Biochemist: Which surface of the target does the binder cover? The target is a cupin type-2 domain-containing protein, paired with a 77-residue minibinder.

Target: MSHPEPSQPVHAIKSSQIQPSGAQTEGMIRSNAIVDKCDGICATSMLAKPHTASAVHHHGEQDTIVYAVKGRGTVVSEGGKKRVDLEPGDFALIPAYMEHQEVNDSDEDIIWTIVRSGRIPDVVNLTGWNGEPVQV

Starting binder: GLSEKERLKEELEEKAEELQALIRETKEAMRQNRLEAAASGDGEREAEAAKIDKELDKEAIKYAKQYMKTKSELDDL

Here is the predicted structure of the unmutated complex.
């Protein structure tokens, strides 16, 4: 039994080609790595400066995997009550619709690789925990 | 018999499971809606599908907010 022909070749993006993309939060820089290339997943990189935190947000129907590349950061969820610290080499799953923050309480930069289900990243920033979407 | 605290815990756990199932069902409905619209090749159907997706997304957000409240109540037990 053969398999269907692949729909596209292997694609790569070099780290030198990755540049800040889209709207940015002060101190947190998000960069598209592999976006709009297939229907199933997309990938971005996040650099967070010391003592920064994202808005409370979720990613709609998208599930998110975070892989910690550098530094020690935290995913905060459940209204601020749950903290998951990530060291280099650690993974976290943030399920669809889960409100969370990325937080860098440390004195060093953190770098995370972020993979989401879907073709293009969807970010819904909120006014706070259980809050309303922030208008763009 | 179960204590009041144990009975409440079981009720909240069942509610949390039900809410997760509702979120999954809503995501599946969104997926099916998009597949049917794409297969139709009809621009009016595709526009209607976008409206349906937005309503289903609002429902999933509602269920997710209820799930978070239920989990918070469980953590407080």
């Amino acid at each position: 039994m053969s398999h269907p022909e692949p729909s596209q070749p292997v694609h790569a993006i070099k780290s030198s080609q990755i540049q800040p993309s889209g709207a940015q939060t002060e101190g947190m820089i998000r960069s598209n790595a592999i976006v709009d290339k297939c229907d199933g997943i997309c990938a971005t990189s996040m650099l967070a400066k010391p003592h920064t935190a994202s808005a409370v947000h979720h990613h709609g129907e998208q599930d998110t995997i975070v892989y910690a590349v550098k530094g020690r950061g935290t995913v905060v969820s459940e209204g601020g009550k749950k903290r998951v610290d990530l060291e280099p080499g650690d993974f976290a799953l943030i399920p669809a619709y889960m409100e969370h923050q990325e937080v860098n309480d440390s004195d060093e930069d953190i770098i995370w690789t972020i993979v989401r289900s879907g073709r293009i990243p969807d970010v819904v920033n909120l006014t706070g925990w259980n809050g309303e979407p922030v208008q763009v | 018999g179960l204590s009041e605290k144990e009975r409440l815990k079981e009720e909240l756990e069942e509610k949390a499971e039900e809410l997760q199932a509702l979120i999954r069902e809503t995501k599946e409905a969104m997926r099916q809606n998009r597949l049917e619209a794409a297969a139709s090749g009809d621009g009016e159907r595709e526009a209607e599908a976008a409206k349906i997706d937005k309503e289903l997304d609002k429902e999933a957000i509602k269920y997710a907010k209820q799930y978070m409240k239920t989990k918070s109540e469980l953590d407080d037990l």

Structural biologist: The modelled site is mostly loops, with a little strand. All structures and binding outcomes here are computational estimates, and none has been measured. Each candidate carries swaps in the binder and is compared with the template, the best design so far.

Biochemist: Does M30W improve, impair or maintain binding?

Structural biologist: It likely impairs it. Tryptophan adds bulk to helix 1, but neither design docks reliably, so contacts cannot explain the result.

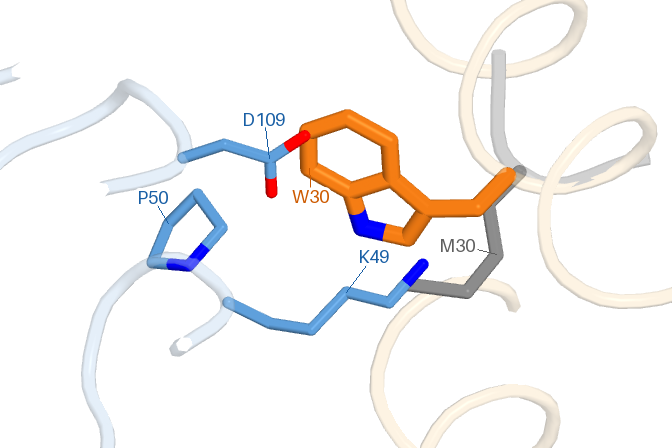
M30W near target Lys49, Pro50 and Asp109, with the old binder laid onto the new pose (old side chain gray, new orange, target residues blue). Throughout, dashed lines are the polar contacts of just the one model drawn; the text goes by what most predictions agree on, which may be fewer bonds.

Biochemist: What is the expected effect of M68Q?

Structural biologist: It should greatly enhance binding, and this candidate becomes the template. The binder now takes a definite pose, with Gln68 in helix 2 resting against target Glu99 and hydrogen-bonding to its backbone. An amide can donate a hydrogen bond where methionine's side chain cannot, which may anchor the helix.

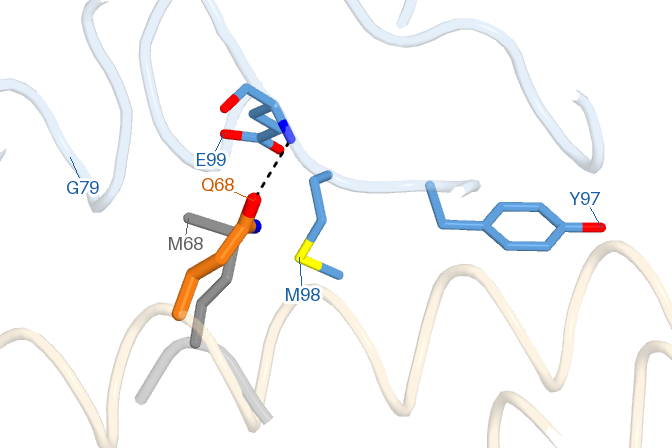
M68Q with target Gly79, Tyr97, Met98 and Glu99.

Biochemist: Does A60I leave affinity intact?

Structural biologist: No, predicted affinity drops sharply. Ala60 in helix 2 lies against target Tyr97, and with isoleucine no dependable pose emerges. There is probably too little room for a branched side chain.

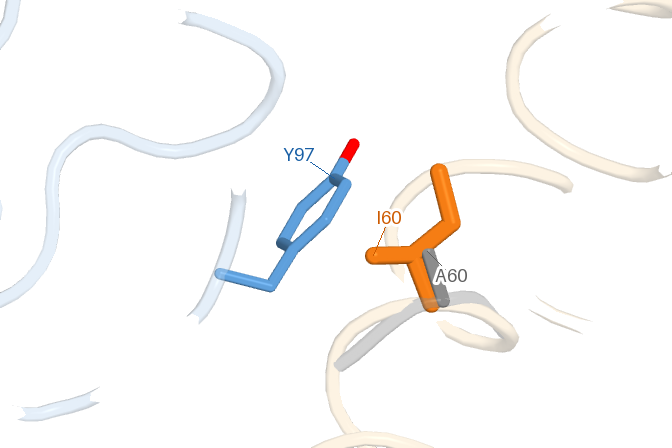
A60I beside target Tyr97, with the variant laid onto the template's pose.

Biochemist: My colleague thinks K65T binds more poorly than the template. Is that so?

Structural biologist: Yes, much more poorly, by prediction. Lys65 in helix 2 hydrogen-bonds to the backbone of target Asn130 and Gly131. Threonine is presumably too short to reach that loop, and the docking becomes uncertain.

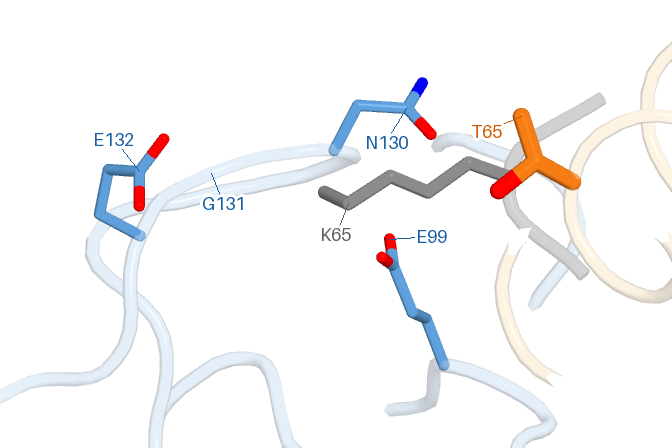
K65T with target Glu99, Asn130, Gly131 and Glu132.

Biochemist: Estimate whether D57P helps, harms or preserves binding.

Structural biologist: It likely harms it. Asp57 in helix 2 nestles against target Tyr97 and hydrogen-bonds to it. Proline only grazes that ring, although binder Met30 now leans on it. The missing bond could account for the loss, as could proline's tendency to distort helices.

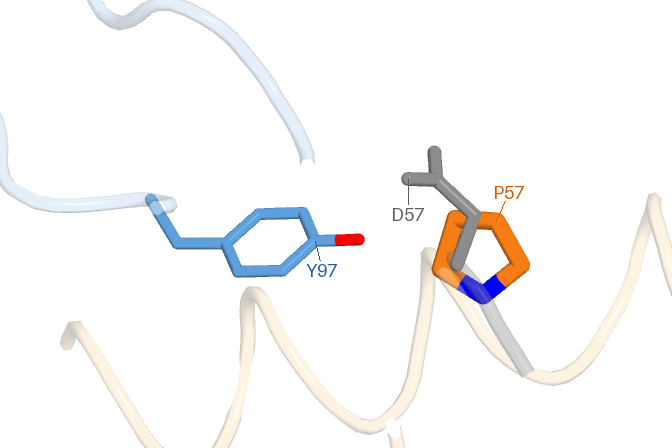
D57P beside target Tyr97.

Biochemist: Briefly, what should M30Y do?

Structural biologist: It is expected to diminish binding greatly. Binder Met30 only brushes target Glu61 and Tyr97, yet tyrosine leaves the binder without a settled placement. Taken with the tryptophan result, this suggests that large rings fit poorly here.

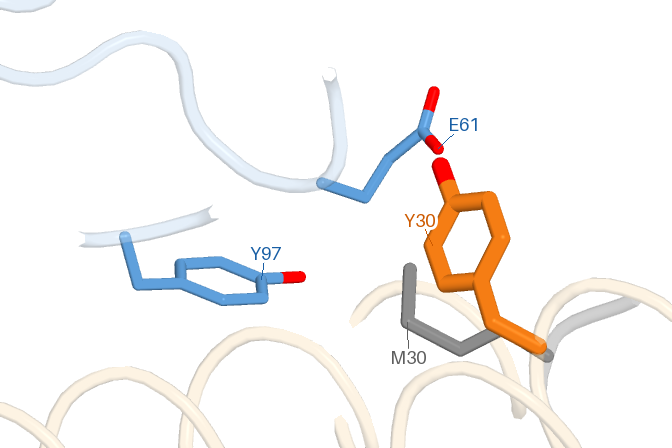
M30Y with target Glu61 and Tyr97.

Biochemist: Is affinity preserved with S72D?

Structural biologist: No, computed affinity falls steeply. Ser72 in helix 2 hydrogen-bonds to target Lys81. Aspartate might seem a natural partner for lysine, but no convincing complex forms. Perhaps another acid near binder Asp75, Asp76 and target Glu78 concentrates too much negative charge.

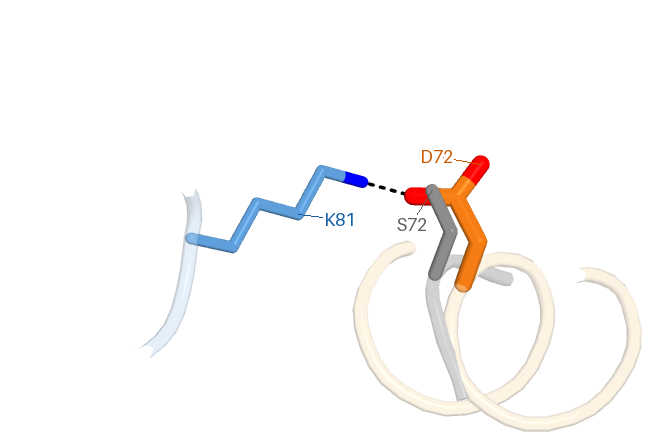
S72D beside target Lys81.

Biochemist: Is my colleague right to suspect that K27A weakens binding?

Structural biologist: Yes, a large loss is predicted. Lys27 in helix 1 forms a salt bridge with target Asp63, hydrogen-bonds to the target's Glu61 backbone, and lies along its Ala96 and Tyr97. Alanine has neither the charge nor the reach, which may be why the pose becomes unreliable.

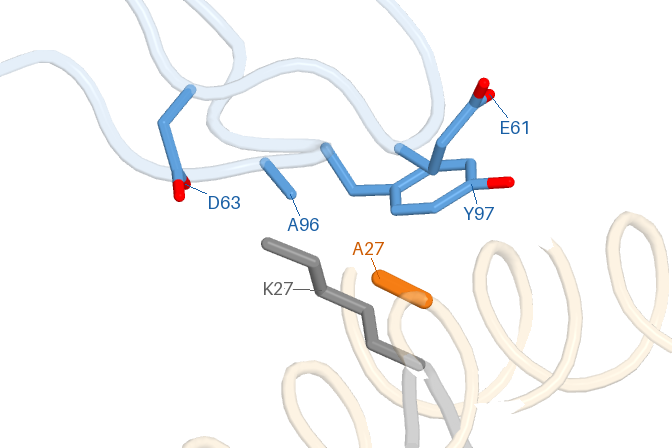
K27A with target Glu61, Asp63, Ala96 and Tyr97.

Biochemist: Would D75S improve binding, impair it or maintain it?

Structural biologist: It likely improves it, so this is the new template. Asp75 in helix 2 sits close to target Glu78, acid beside acid. Serine instead rests against target Lys81, and relief of that repulsion is the plausible benefit.

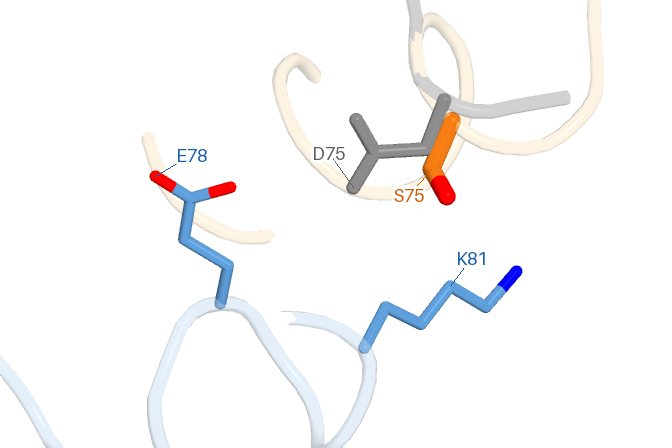
D75S with target Glu78 and Lys81.

Biochemist: What effect do you expect from L35R together with S72V?

Structural biologist: They are expected to enhance binding, and both enter the template. Position 35 in helix 1 makes no lasting target contact as leucine or arginine. At binder position 72, valine trades serine's hydrogen bond to target Lys81 for packing against the same residue, whose long hydrocarbon stem could suit it. Neither swap appears alone, so the credit cannot be assigned.

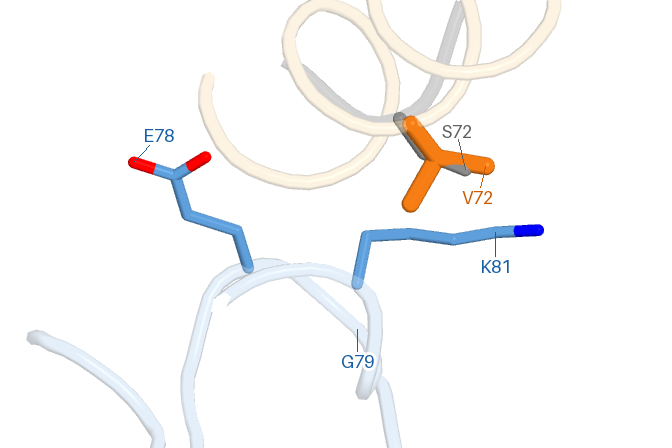
S72V with target Glu78, Gly79 and Lys81.

Biochemist: Does D76T leave affinity as it is?

Structural biologist: No, modelled affinity drops a long way. Asp76 in helix 2 forms a salt bridge with target Lys81, while threonine holds no steady contact. Elsewhere, binder Lys27 loses its packing on target Tyr97, binder Ile61 loses target His58, and binder Lys65 switches its salt bridge from target Glu99 to Glu132. The Asp76 bridge may therefore help position the whole binder.

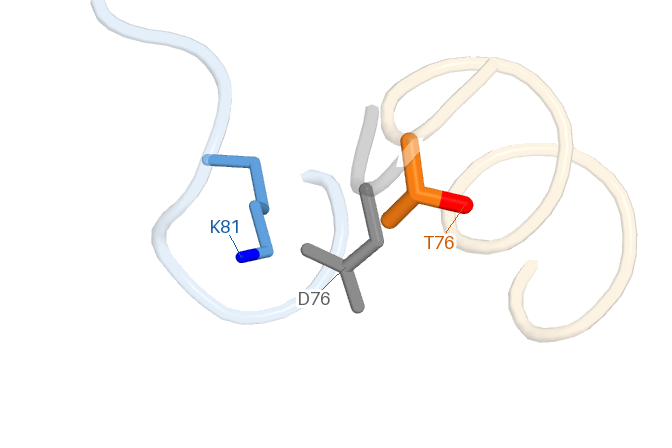
D76T beside target Lys81.

Biochemist: My colleague expects R34K to bind more poorly. Do you agree?

Structural biologist: No, predicted binding is comparable. Arginine and lysine at this helix 1 position both form a salt bridge with target Glu61, so either positive group seems to serve. The template keeps Arg34.

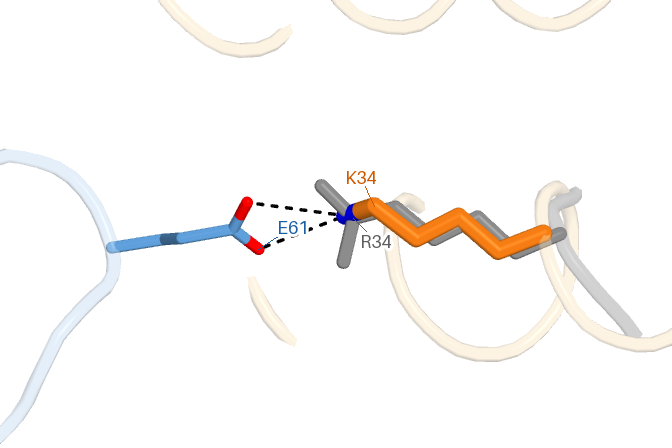
R34K beside target Glu61.

Biochemist: What is your estimate for K71E: better, worse or unchanged?

Structural biologist: Binding is likely worse. Lys71 in helix 2 lies against target Glu78; glutamate keeps that contact but brings like charges together, a probable penalty. Binder Gln68 also shifts from target Glu78 and Gly79 toward Met98 and the Glu99 backbone, while binder Val72 picks up target Glu78.

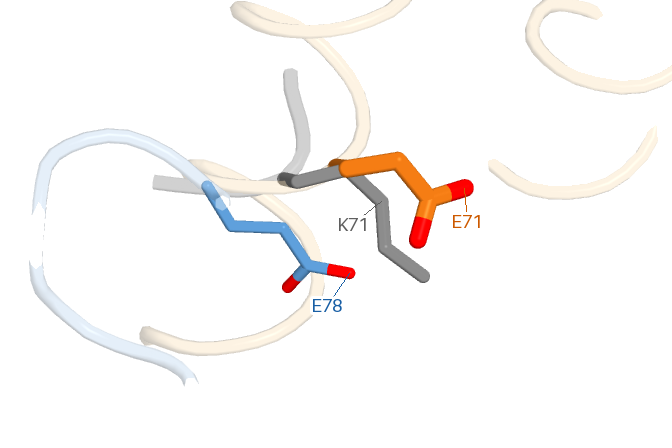
K71E beside target Glu78.

Biochemist: In short, what should M30G with R34L do?

Structural biologist: The pair is expected to diminish binding greatly. The binder loses Arg34's salt bridge to target Glu61 and Met30's light contacts, and neither replacement engages the target consistently. Binder Asp53 and Asp57 now sit near that glutamate, and binder Lys65 loses its bond to the target's Asn130 backbone. Uncompensated charge may matter, as may glycine loosening the helix, but the effects cannot be separated.

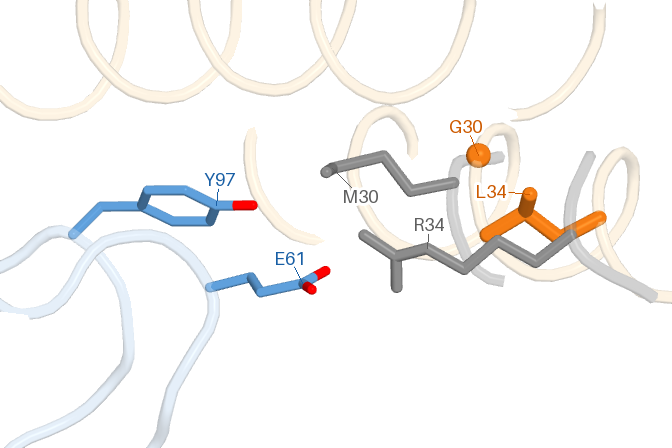
M30G and R34L with target Glu61 and Tyr97.

Biochemist: Is affinity intact with R34H and A64L?

Structural biologist: No, it is predicted to plunge, and the binder has no clear placement. Histidine, shorter and mostly neutral, may not replace the arginine's bridge to target Glu61. Leucine may crowd target Tyr97, against which Ala64 of helix 2 fits. Either swap could be responsible.

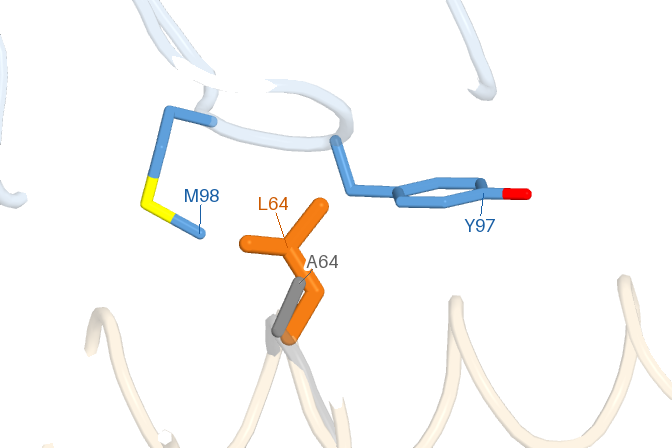
A64L with target Tyr97 and Met98, with the variant laid onto the template's pose.

Biochemist: Does M30V with I61F bind less well, as my colleague believes?

Structural biologist: Yes, far less well in the prediction, with no trustworthy pose. Ile61 in helix 2 sits against target His58 and Tyr97, where phenylalanine may be too bulky. Valine also favors helices less than the binder's Met30 does, so the cause remains open.

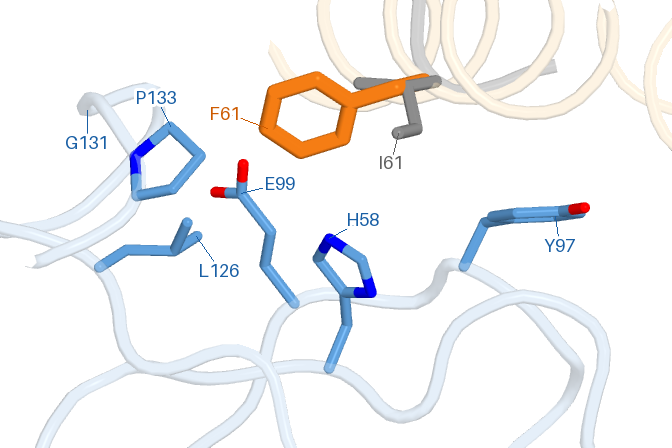
I61F with target His58, Tyr97, Glu99, Leu126, Gly131 and Pro133.

Biochemist: Estimate whether K27L with D76P improves, impairs or maintains binding.

Structural biologist: It likely impairs it severely. The swaps remove the salt-bridge partners of target Asp63 and Lys81, and the docking is unresolved. Proline may also disturb the end of helix 2. Both positions are sensitive in other candidates, but their shares here are unknown.

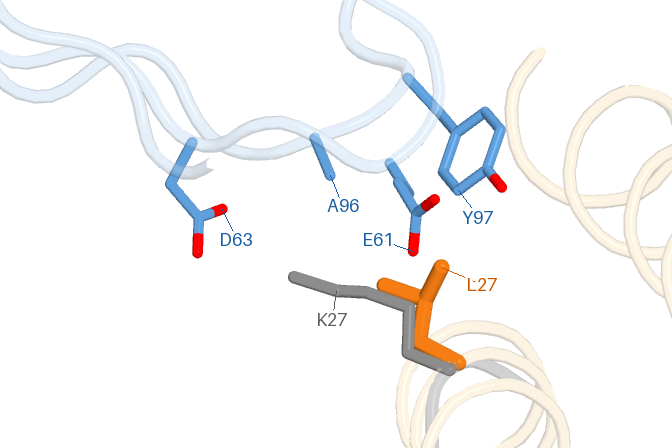
K27L with target Glu61, Asp63, Ala96 and Tyr97, with the variant laid onto the template's pose.

Biochemist: What is the expected effect of T26A?

Structural biologist: Essentially none is expected, and the template stays. Neither threonine nor alanine at this helix 1 position keeps in touch with the target, which probably explains the tolerance.

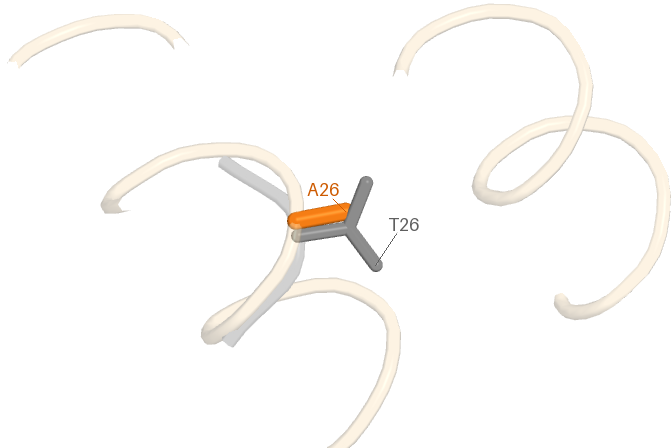
T26A, with no target residue close enough to be drawn.

Biochemist: Which candidate is best overall?

Structural biologist: The one carrying L35R, M68Q, S72V and D75S. It has a confidently modelled interface and is predicted to bind far better than the starting design.

Its sequence: GLSEKERLKEELEEKAEELQALIRETKEAMRQNRREAAASGDGEREAEAAKIDKELDKEAIKYAKQYQKTKVELSDL

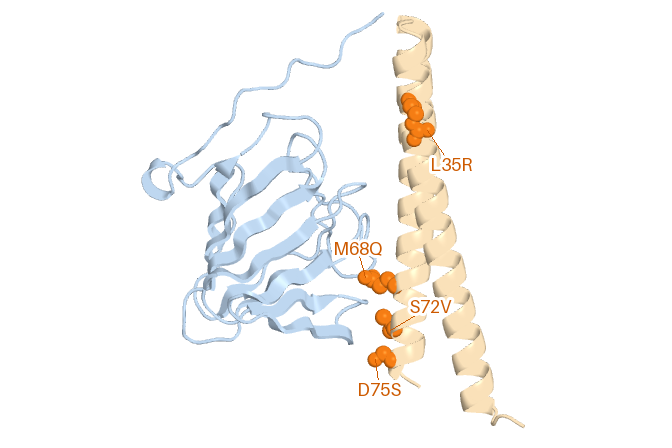
The whole final complex, with the target pale blue, the binder pale orange, and side chains that differ from the start as orange spheres.

Biochemist: What does this target want from a binder?

Structural biologist: The predictions favor a close fit around target Tyr97. The binder supplies small side chains at Ala60 and Ala64, an aliphatic Ile61 that also meets target His58, and a hydrogen bond from Asp57. Nearby, binder Tyr67 covers target Met98.

Around that center they favor matched polar groups: binder Lys27 for target Asp63, arginine or lysine at 34 for target Glu61, and binder Lys65 for target Glu99 and the backbone of Asn130 and Gly131. Binder Gln68, the largest predicted gain, hydrogen-bonds in the final design to target Glu99 and the Gly79 backbone. Farther along, binder Lys71 meets target Glu78, while binder Val72 and Ser75 flank target Lys81 and Asp76 pairs with its charge.

They disfavor acids at binder positions 71, 72 and 75, large rings at 30, extra bulk at 60, proline at 57, and swaps that remove the salt bridges. Charge appears to need precise placement, since aspartate is favored at 76 and disfavored just one residue earlier.